Q: What chemical problem does this site pose? The target is the bacterial UPF0102 protein ENI92_00230, and the starting binder is a nanobody. Residues are numbered sequentially along each chain as shown.

Target sequence: MEHRRPGGRPGGPPETEVKDPRRDIGKRGERLAERYLKRRGLRTVERNLRRRSGEIDLLMQDGEELVVVEVRTLTREGGIDASHRIPSGMRRHVARVARELLAGLDDPPPPVRFDVCIVLLEPKPRVTHIPDAFRVDKL
Starting binder sequence: QVQLVESGGGLVQPGGSLRLSCAASRSTSIILVMGWYRQAPGKERESVASHSIFGSIEYADSVKGRFTISRDNAKNTVYLQMNSLKPEDTAVYYCTTNALGVPDDSWGQGTQVTVSS

The predicted pose of the binder on its target:
């Protein structure tokens, strides 16, 4: 059970908020995916990157490539086959954010790769990394 | 490799302030993340603060509210403004970078910060 305090305190940490268990599961999945990818040689650039065009879970670096990582967290194995399908909305979302990021960099922009990590929490945490999971053309 | 030059360390009284700076060499590689680690005598090296090229900032809990990291992307330079310094902030402070296409993080030589009466 999460505690909630009325009001905020100036200059302190953010106010305690009502926790949504799904948000906690997602954050745990993202940390597990990040740790997994770091052991494979990727290095973190941003966590939970936010821009006007949207958000992405992780931005990492692999050699000369920037890697946009979308993390899908499942509590049970039963959904894993469906989780490998890439929704069309995800492609559009990621493309919008990627264009905004690249617009802020010098020409020519670095190559960008789009990976998916599927994190299964039960019975034991397991990460499935799908490198170069989809391509995004100009929108 | 990215070469790093730190400056700004020294001796200061408790409650005082120091400003560290770290300049990355003239590199054609994009410097994605710049940050600071510190190592006190007999302790493990720990992250203090980091600043990505895209503006994301992270701080260790022990320094939040007292330290401020800032970054000048045009100069490939990162700064650490350290206010309200305490004796436990005494350490060697290392600048570090993550650059695109460079296999390992780059580390500076370190600059000593001593907070003592």
């Amino acid at each position: 059970m999460e505690h909630r305090r009325p009001g905020g305190r100036p200059g302190g940490p953010p106010e305690t908020e009502v926790k949504d268990p799904r948000r906690d599961i997602g954050k745990r999945g993202e940390r597990l995916a990040e740790r997994y990818l770091k052991r494979r040689g990727l290095r973190t650039v941003e966590r939970n990157l936010r821009r006007r065009s949207g958000e992405i879970d992780l931005l990492m670096q692999d050699g000369e490539e920037l890697v946009v990582v979308e993390v899908r967290t499942l509590t049970r194995e039963g959904g894993i086959d469906a989780s490998h399908r890439i929704p069309s909305g995800m492609r559009r979302h990621v493309a919008r954010v990627a264009r905004e990021l690249l617009a802020g960099l010098d020409d020519p922009p670095p190559p960008v790769r789009f990976d998916v990590c599927i994190v299964l929490l039960e019975p034991k945490p397991r990460v499935t990394h799908i490198p170069d999971a989809f391509r995004v053309d100009k929108l | 490799q990215v070469q790093l030059v730190e400056s700004g360390g020294g001796l200061v009284q408790p409650g005082g302030s120091l400003r560290l700076s770290c300049a990355a060499s003239r590199s054609t590689s994009i410097i994605l993340v710049m940050g600071w680690y510190r190592q006190a005598p007999g302790k493990e090296r720990e992250s203090v603060a980091s600043h990505s090229i895209f503006g994301s900032i992270e701080y260790a809990d022990s320094v939040k509210g007292r330290f401020t990291i800032s970054r000048d992307n045009a100069k490939n330079t990162v700064y650490l403004q350290m206010n309200s310094l305490k004796p436990e902030d005494t350490a060697v402070y290392y600048c570090t970078t993550n650059a695109l296409g460079v296999p390992d993080d780059s580390w500076g030589q370190g600059t000593q910060v001593t907070v003592s009466s």

A: The site mixes greasy and charged surface. The target's Val45, Leu59, Leu66, Leu101, Leu105 and Pro110 offer nonpolar contact, while its Arg43, Glu46, Arg47 and Glu64 need polar or charged partners. In the starting model, the binder's Phe54, in CDR2, covers much of the greasy part. Ser56 hydrogen bonds to the target's Glu46, Glu58 forms a salt bridge with Arg47, and Asp105, in CDR3, forms one with Arg43. The backbone of CDR3 supplies further hydrogen bonds. No laboratory data stand behind any of this: the structures are computed, and each effect is called from a prediction model's score for the interface.

Q: Take a first design with four substitutions: Ser56Gly in CDR2, and Gly101Val, Val102Ala and Pro103Ser in CDR3. How does it compare with the starting binder?

A: Predicted binding is much weaker, so the starting binder stays the working design. Ser56 had hydrogen bonded to the target's Glu46, while the backbones of Gly101 and Val102 had bonded to Gly63 and Arg43. The model no longer places the variant reliably, so its new contacts can't be read. Val101 puts a bulky side chain where glycine had none, which may crowd the loop against the target, but the four changes can't be separated.

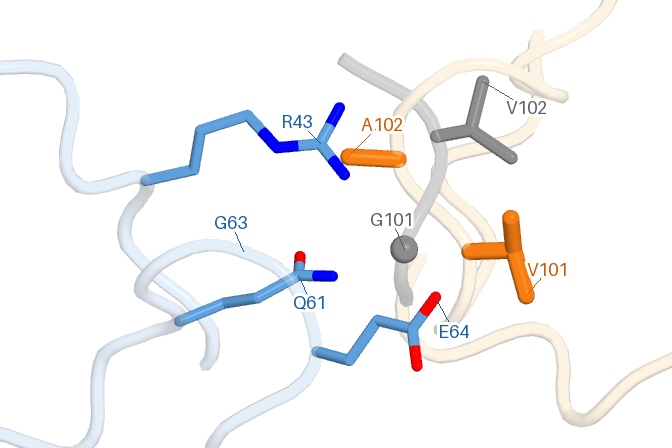
Close-up of Gly101Val and Val102Ala near the target's Arg43, Gln61, Gly63 and Glu64, with old side chains gray, new ones orange and target residues blue. Each close-up shows one of several predicted models, with close polar atoms joined by dashes; the description keeps to bonds found in a majority of the models.

Q: What about Ser56His alone?

A: Predicted binding is about the same, and the working design is unchanged. His56 gives up the serine's hydrogen bond to the target's Glu46 but still lies against that residue. The binder's Ser52 and Phe54 lose their own contact with Glu46. The larger histidine probably makes up for some of this by covering Glu46 itself.

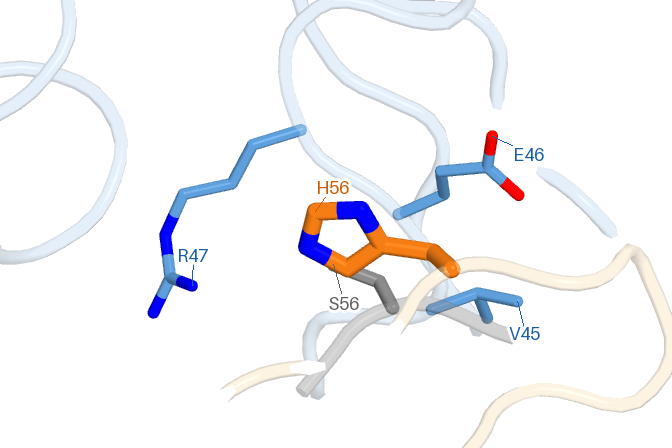
Close-up of Ser56His near the target's Val45, Glu46 and Arg47.

Q: The next design pairs Phe54Asp, in CDR2, with Asp104Asn, in CDR3. What happens?

A: Much weaker predicted binding; the pair is not kept. Phe54 had filled a largely greasy area formed by the target's Val45, Leu59, Leu101 and Leu105, beside Glu46. Asp104 had only slight contact with Arg43. With both changed, the binder has no dependable placement. A likely reason is that aspartate brings a negative charge to a surface that suits a nonpolar ring, though the share due to Asn104 is unknown.

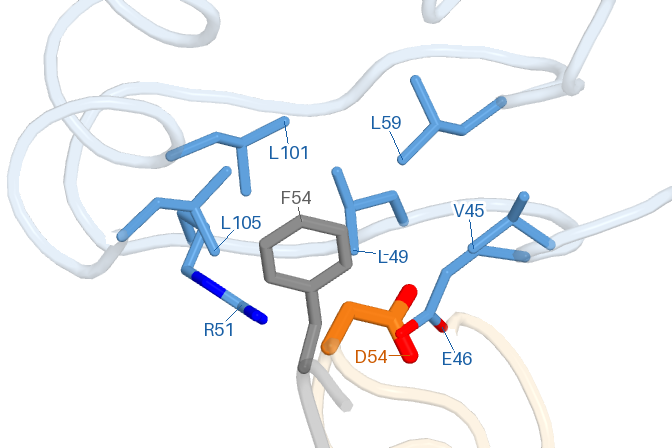
Close-up of Phe54Asp, with the variant laid onto the earlier design's pose, near the target's Val45, Glu46, Leu49, Arg51, Leu59, Leu101 and Leu105.

Q: Now Ser56Leu together with Asp105Asn, still on the starting binder?

A: Predicted binding is stronger, and both substitutions enter the working design. Leu56 still touches the target's Glu46, now adding a backbone hydrogen bond to it, and the backbones of Phe54 and Gly55 do the same. Asn105 replaces the salt bridge to Arg43 with a hydrogen bond. Some contact with Val45, from the binder's Val33 and Phe54, is lost. The extra backbone bonding around Glu46 may account for the gain, but the two substitutions are not tested apart here.

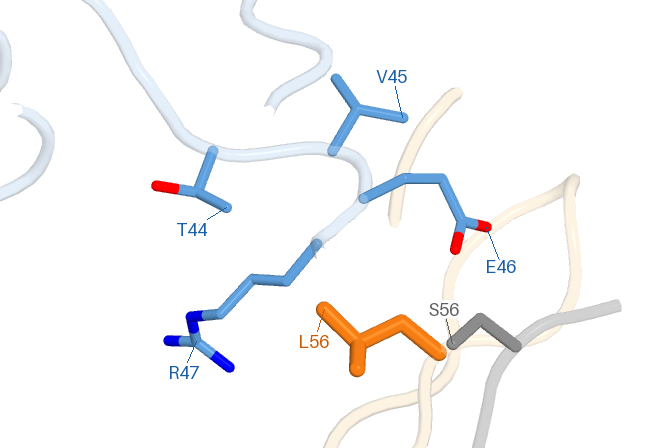
Close-up of Ser56Leu near the target's Thr44, Val45, Glu46 and Arg47.

Q: On that working design, consider Leu100Arg, in CDR3.

A: No real change in predicted binding, so Leu100 stays. The leucine had touched the target's Gln61, Glu64, Glu65 and Pro110; Arg100 rests on Gly63 instead, and the whole pose shifts. The binder's Val33 gains contact with Val45 and a backbone hydrogen bond to Gln61, while Ser52 and Phe54 each lose a hydrogen bond to Glu46. These gains and losses may roughly cancel.

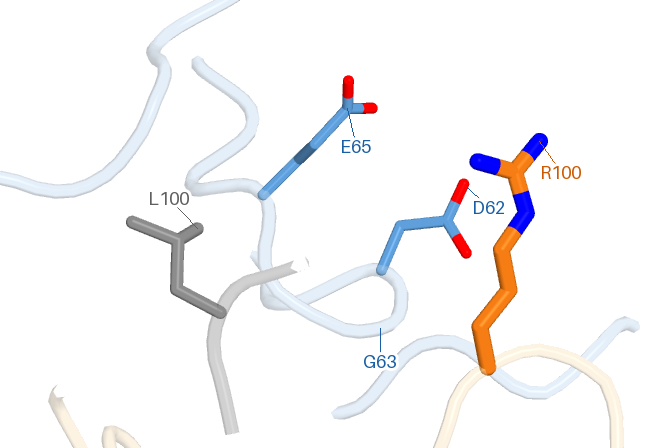
Close-up of Leu100Arg, with the old binder laid onto the new pose, near the target's Asp62, Gly63 and Glu65.

Q: Next come Glu58Trp, in CDR2, and Ala99Tyr, in CDR3, made together.

A: This design has much weaker predicted binding and is dropped. Glu58 had formed a salt bridge with the target's Arg47, and the backbone of Ala99 had hydrogen bonded to Gln61. Neither contact can be traced in the variant, whose pose is unreliable. Tryptophan carries no charge to pair with Arg47, which probably hurts, but the larger residue at 99 could matter just as much.

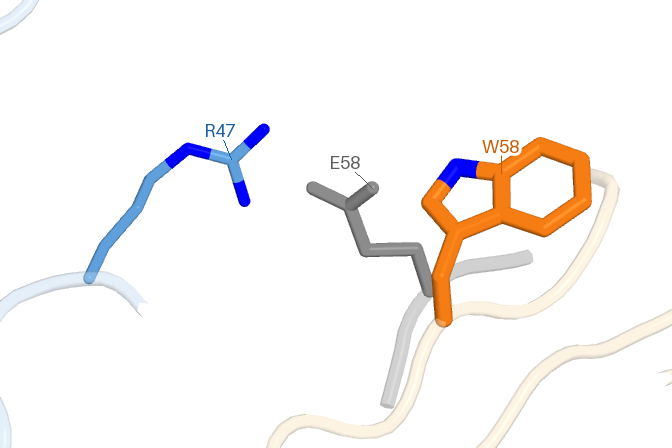
Close-up of Glu58Trp near the target's Arg47.

Q: And Phe54Tyr with Val102Gly?

A: Predicted binding is weaker, and the working design stands. Tyr54 keeps contact with the target's Glu46, Leu59 and Leu101, and its side chain gains a hydrogen bond to the backbone of Leu101. It loses contact with Leu105 and a backbone hydrogen bond to Arg51. Gly102 no longer holds Arg43 through its backbone. The tyrosine's new bond may not repay what is lost, though the effect can't be divided between the two positions.

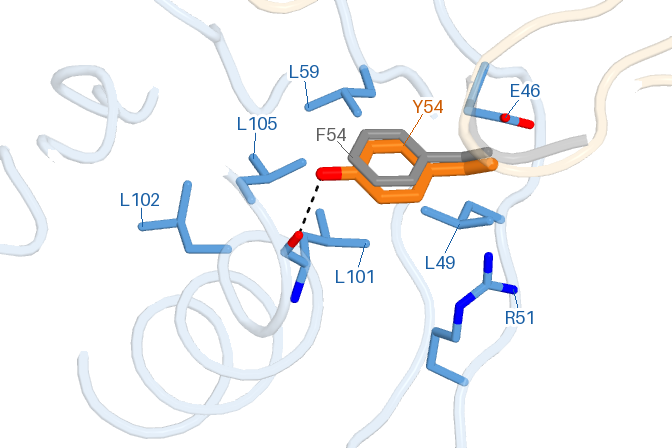
Close-up of Phe54Tyr near the target's Glu46, Leu49, Arg51, Leu59, Leu101, Leu102 and Leu105.

Q: Val33Ile, in CDR1, is a single substitution. How does it fare?

A: It gives weaker predicted binding and is not carried forward. Val33 had only light contact with the target's Thr44 and Val45, and Ile33 has only light contact with Thr44. The larger differences are in CDR3, where Asn98 and the backbone of Val102 both lose hydrogen bonds to Arg43. The added bulk of isoleucine may disturb that arrangement in this particular design.

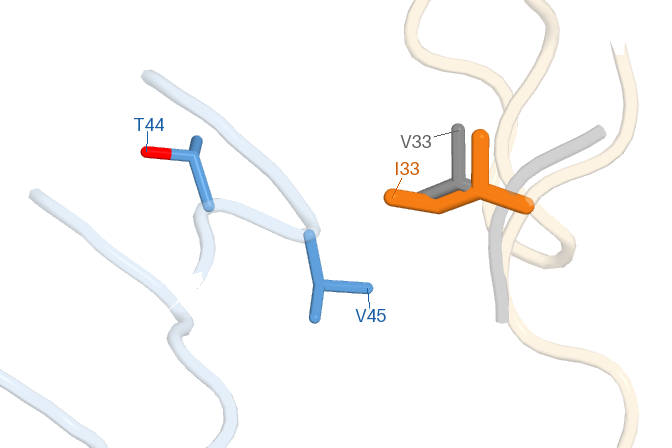
Close-up of Val33Ile near the target's Thr44 and Val45.

Q: Then Ile57Thr, in CDR2, with Asn105Asp, in CDR3?

A: Predicted binding is weaker, so position 105 remains asparagine for now. Asp105 turns the hydrogen bond to the target's Arg43 back into a salt bridge, and Phe54 gains contact with Val45. Residue 57 has no lasting contact with the target before or after. The contacts therefore don't explain the loss, and the pairing leaves open which substitution causes it.

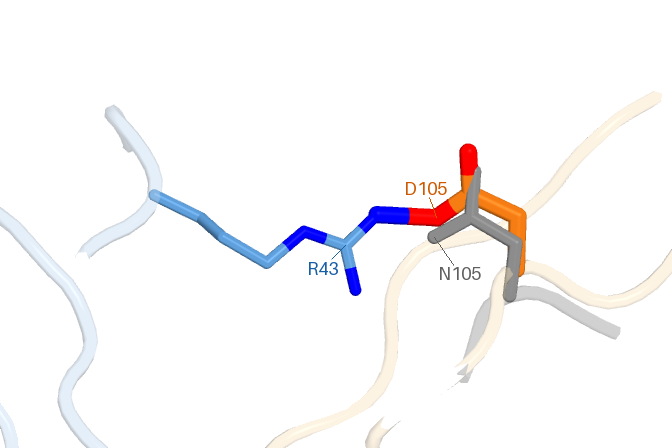
Close-up of Asn105Asp near the target's Arg43.

Q: Ile30Thr, in CDR1, is tried alone.

A: Predicted binding is stronger, and Thr30 joins the working design. Ile30 had rested on the target's Leu105 and Pro110. Thr30 instead hydrogen bonds to Asp107 through both its side chain and its backbone. Phe54 and Val33 also gain contact with Val45, although Leu32 lets go of Gln61 and Leu66. A small polar side chain probably suits the neighborhood of Asp107 better than a purely greasy one.

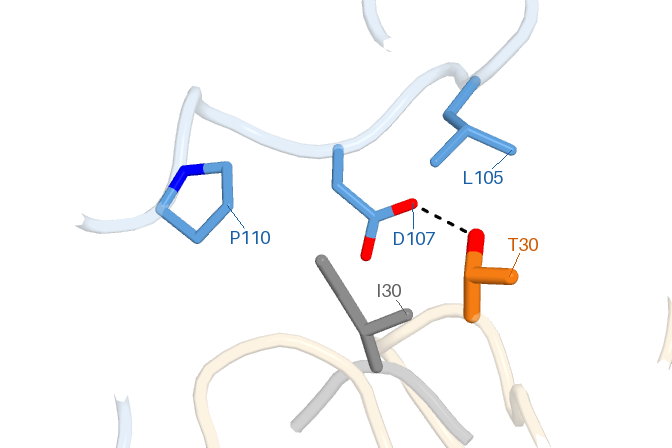
Close-up of Ile30Thr near the target's Leu105, Asp107 and Pro110.

Q: The next design changes four positions: Val33Ile in CDR1, and Asn98Leu, Val102Tyr and Asn105Asp in CDR3.

A: Stronger predicted binding, and all four are carried forward. Leu98 loses the asparagine's hydrogen bond to the target's Arg43 but still lies against it, while Asp105 forms a salt bridge with the same arginine. The backbone of residue 102 keeps its hydrogen bond to Gln61, and that of Gly101 gains one. Ile33 swaps contact with Val45 for light contact with Arg43 and Thr44. Glu58 now also reaches Lys38, and this extra pairing of opposite charges may help. Ile33 alone looked unfavorable in an earlier design, so its effect seems to depend on its surroundings; no single substitution here can claim the gain.

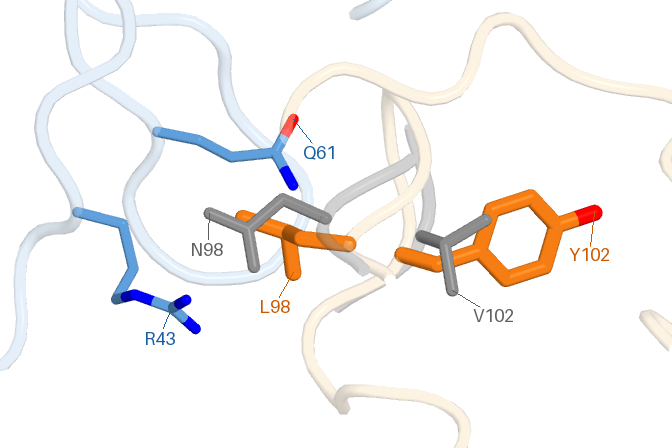
Close-up of Asn98Leu and Val102Tyr near the target's Arg43 and Gln61.

Q: With leucine now at 98, what does Leu98Ile do?

A: Predicted binding is weaker, and Leu98 is retained. Both side chains rest on the target's Arg43, so the listed contacts don't explain the difference. The two are equally greasy but differently branched, so shape may matter here.

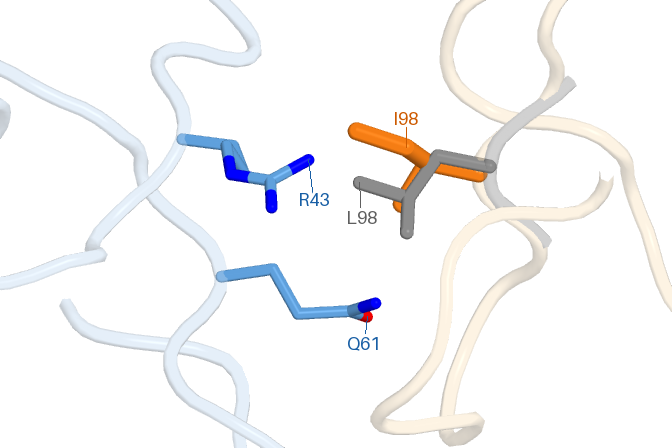
Close-up of Leu98Ile near the target's Arg43 and Gln61.

Q: Now four together: Ile33Thr, Phe54Tyr, Leu56Ser and Leu100Trp.

A: Predicted binding is much weaker, and none is kept. Ser56 hydrogen bonds to the target's Glu46 but loses the leucine's contact with Thr44 and Arg47, along with its backbone bond. Tyr54 bonds to the backbone of Leu101 yet drops Leu49. Trp100 touches more residues, including Gln61 and Glu64, but leaves Asp107, and Thr30's side chain also loses its bond to Asp107. The smaller serine's reduced coverage may contribute, but the combination hides each share.

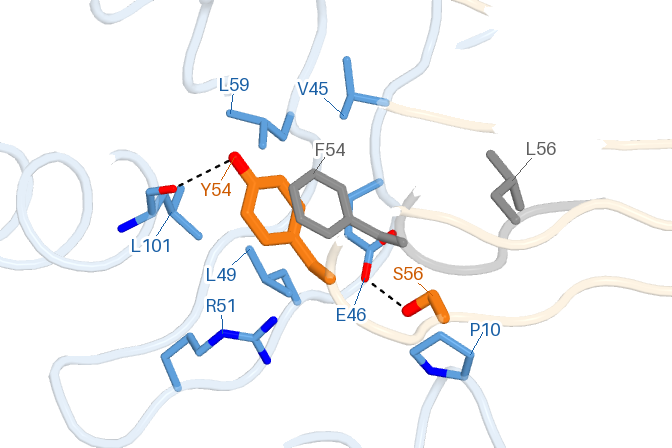
Close-up of Phe54Tyr and Leu56Ser near the target's Pro10, Val45, Glu46, Leu49, Arg51, Leu59 and Leu101.

Q: A different set of four: Leu32Ser in CDR1, Phe54Tyr and Leu56Lys in CDR2, and Gly101His in CDR3?

A: Again, predicted binding is much weaker, and the working design is unchanged. Leu32 had covered the target's Val45, Phe54 and Leu56 had spread over the surface around Glu46, and the backbone of Gly101 had hydrogen bonded to Gln61. The model settles on no trustworthy pose, so the replacements' contacts are unknown. Polar Ser32 is probably a poor match for Val45, but it is only one of four possible causes.

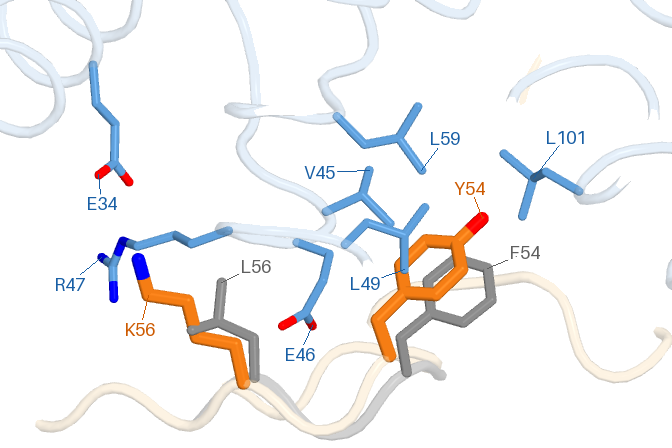
Close-up of Phe54Tyr and Leu56Lys, with the variant laid onto the earlier design's pose, near the target's Glu34, Val45, Glu46, Arg47, Leu49, Leu59 and Leu101.

Q: Leu100Arg returns, this time with Asp104Glu.

A: Predicted binding is essentially level, and neither is adopted. Arg100 keeps contact with the target's Leu66 and Pro110, forms a salt bridge with Asp106, and hydrogen bonds to the backbone of Pro110. In exchange, Thr30 moves its hydrogen bonds from Asp107 to Asp106, and Phe54 loses Val45. The new charge pair may offset those losses. Residue 104 has no lasting contact in either form.

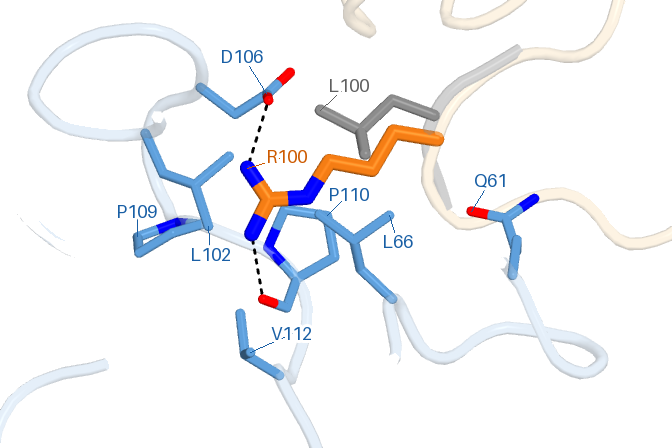
Close-up of Leu100Arg, from the design that also carries Asp104Glu, near the target's Gln61, Leu66, Leu102, Asp106, Pro109, Pro110 and Val112.

Q: And Leu100Arg without the change at 104?

A: Predicted binding is still about the same, so Leu100 stays. Arg100 makes the same salt bridge to the target's Asp106 and the same bond to the backbone of Pro110, while Thr30 again shifts to Asp106. As before, the new charge pair probably balances the lost contacts. Glu104 evidently adds nothing noticeable to the arginine's result.

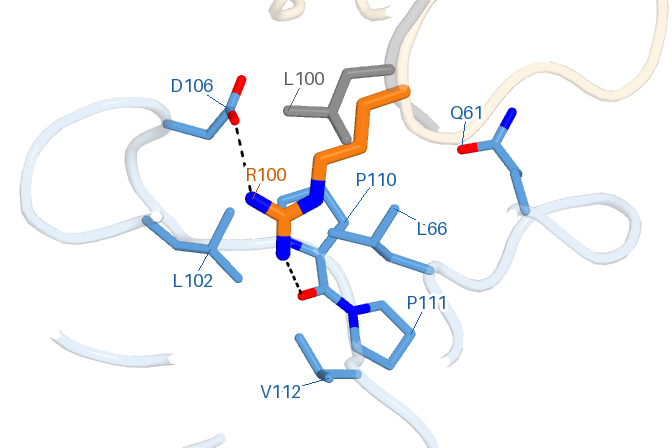
Close-up of Leu100Arg as a single substitution near the target's Gln61, Leu66, Leu102, Asp106, Pro110, Pro111 and Val112.

Q: Consider Thr28Val and Thr30Arg in CDR1, with Ala99Trp and Pro103Tyr in CDR3.

A: Predicted binding is much weaker, and all four are left out. Thr30 had hydrogen bonded to the target's Asp107, the backbone of Ala99 to Gln61, and Pro103 had rested on Gly63. The variant's placement is too uncertain to show what replaces them. Large Trp99 may not fit where small alanine did, but no substitution is isolated.

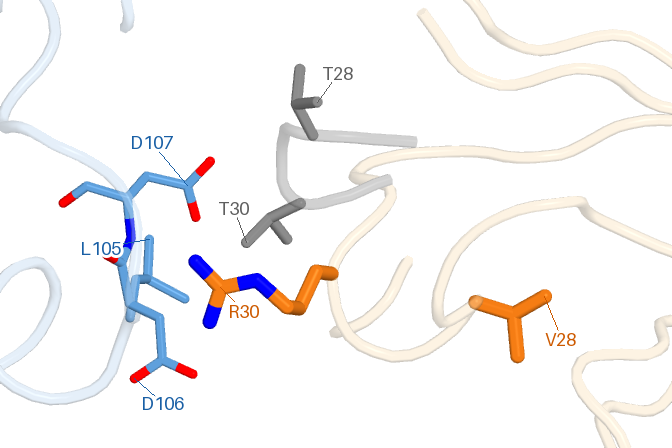
Close-up of Thr28Val and Thr30Arg, with the variant laid onto the earlier design's pose, near the target's Leu105, Asp106 and Asp107.

Q: Which design is best overall, and how does it differ from the start?

A: It is the working design that gained Ile33, Leu98, Tyr102 and Asp105. Compared with the start, it carries Ile30Thr, Val33Ile, Ser56Leu, Asn98Leu and Val102Tyr; position 105 is aspartate again. Its predicted binding is much stronger than the starting binder's, and its modelled interface is confident.

Final binder sequence: QVQLVESGGGLVQPGGSLRLSCAASRSTSTILIMGWYRQAPGKERESVASHSIFGLIEYADSVKGRFTISRDNAKNTVYLQMNSLKPEDTAVYYCTTLALGYPDDSWGQGTQVTVSS

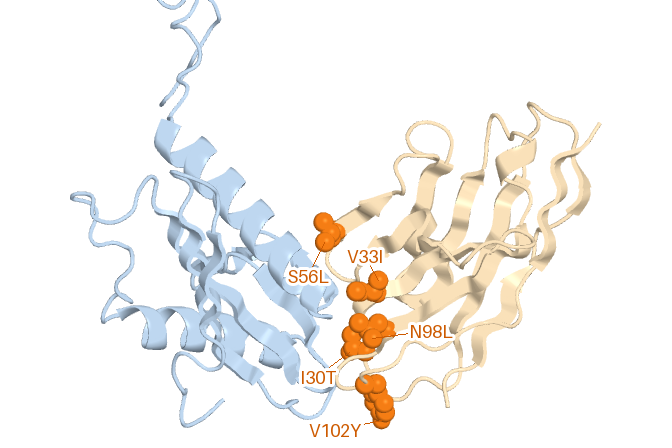
The whole final complex, with the target pale blue, the binder pale orange and the side chains that differ from the start shown as orange spheres.

Q: So what does this target want from a binder?

A: The predictions favor a greasy center with matched polar contacts around it. At 54, they favor phenylalanine over the target's Val45, Leu59 and Leu101: every design with tyrosine or aspartate there is weaker, though always alongside other changes. At 56, leucine appears in the stronger designs, histidine merely matches the original serine, and glycine or lysine appears only in much weaker combinations.

At 30, threonine is the clearest lesson, since it improves on isoleucine by itself and bonds to Asp107. At 98, leucine is preferred to isoleucine against Arg43. Position 33 depends on context. At 100, leucine and arginine are interchangeable in these predictions, while tryptophan appears only in a failing combination.

For charge, keep Glu58 facing Arg47 and Lys38. Either aspartate or asparagine can serve at 105 opposite Arg43, depending on the rest of the design. In CDR3, the backbones of residues 99, 101 and 102 bond to Gln61. It is prudent to keep 99 and 101 small, because bulkier residues there occur only in much weaker designs, while 102 accepts tyrosine. Avoid placing a negative charge on the greasy center or changing several contact residues at once, which often costs the predicted pose altogether.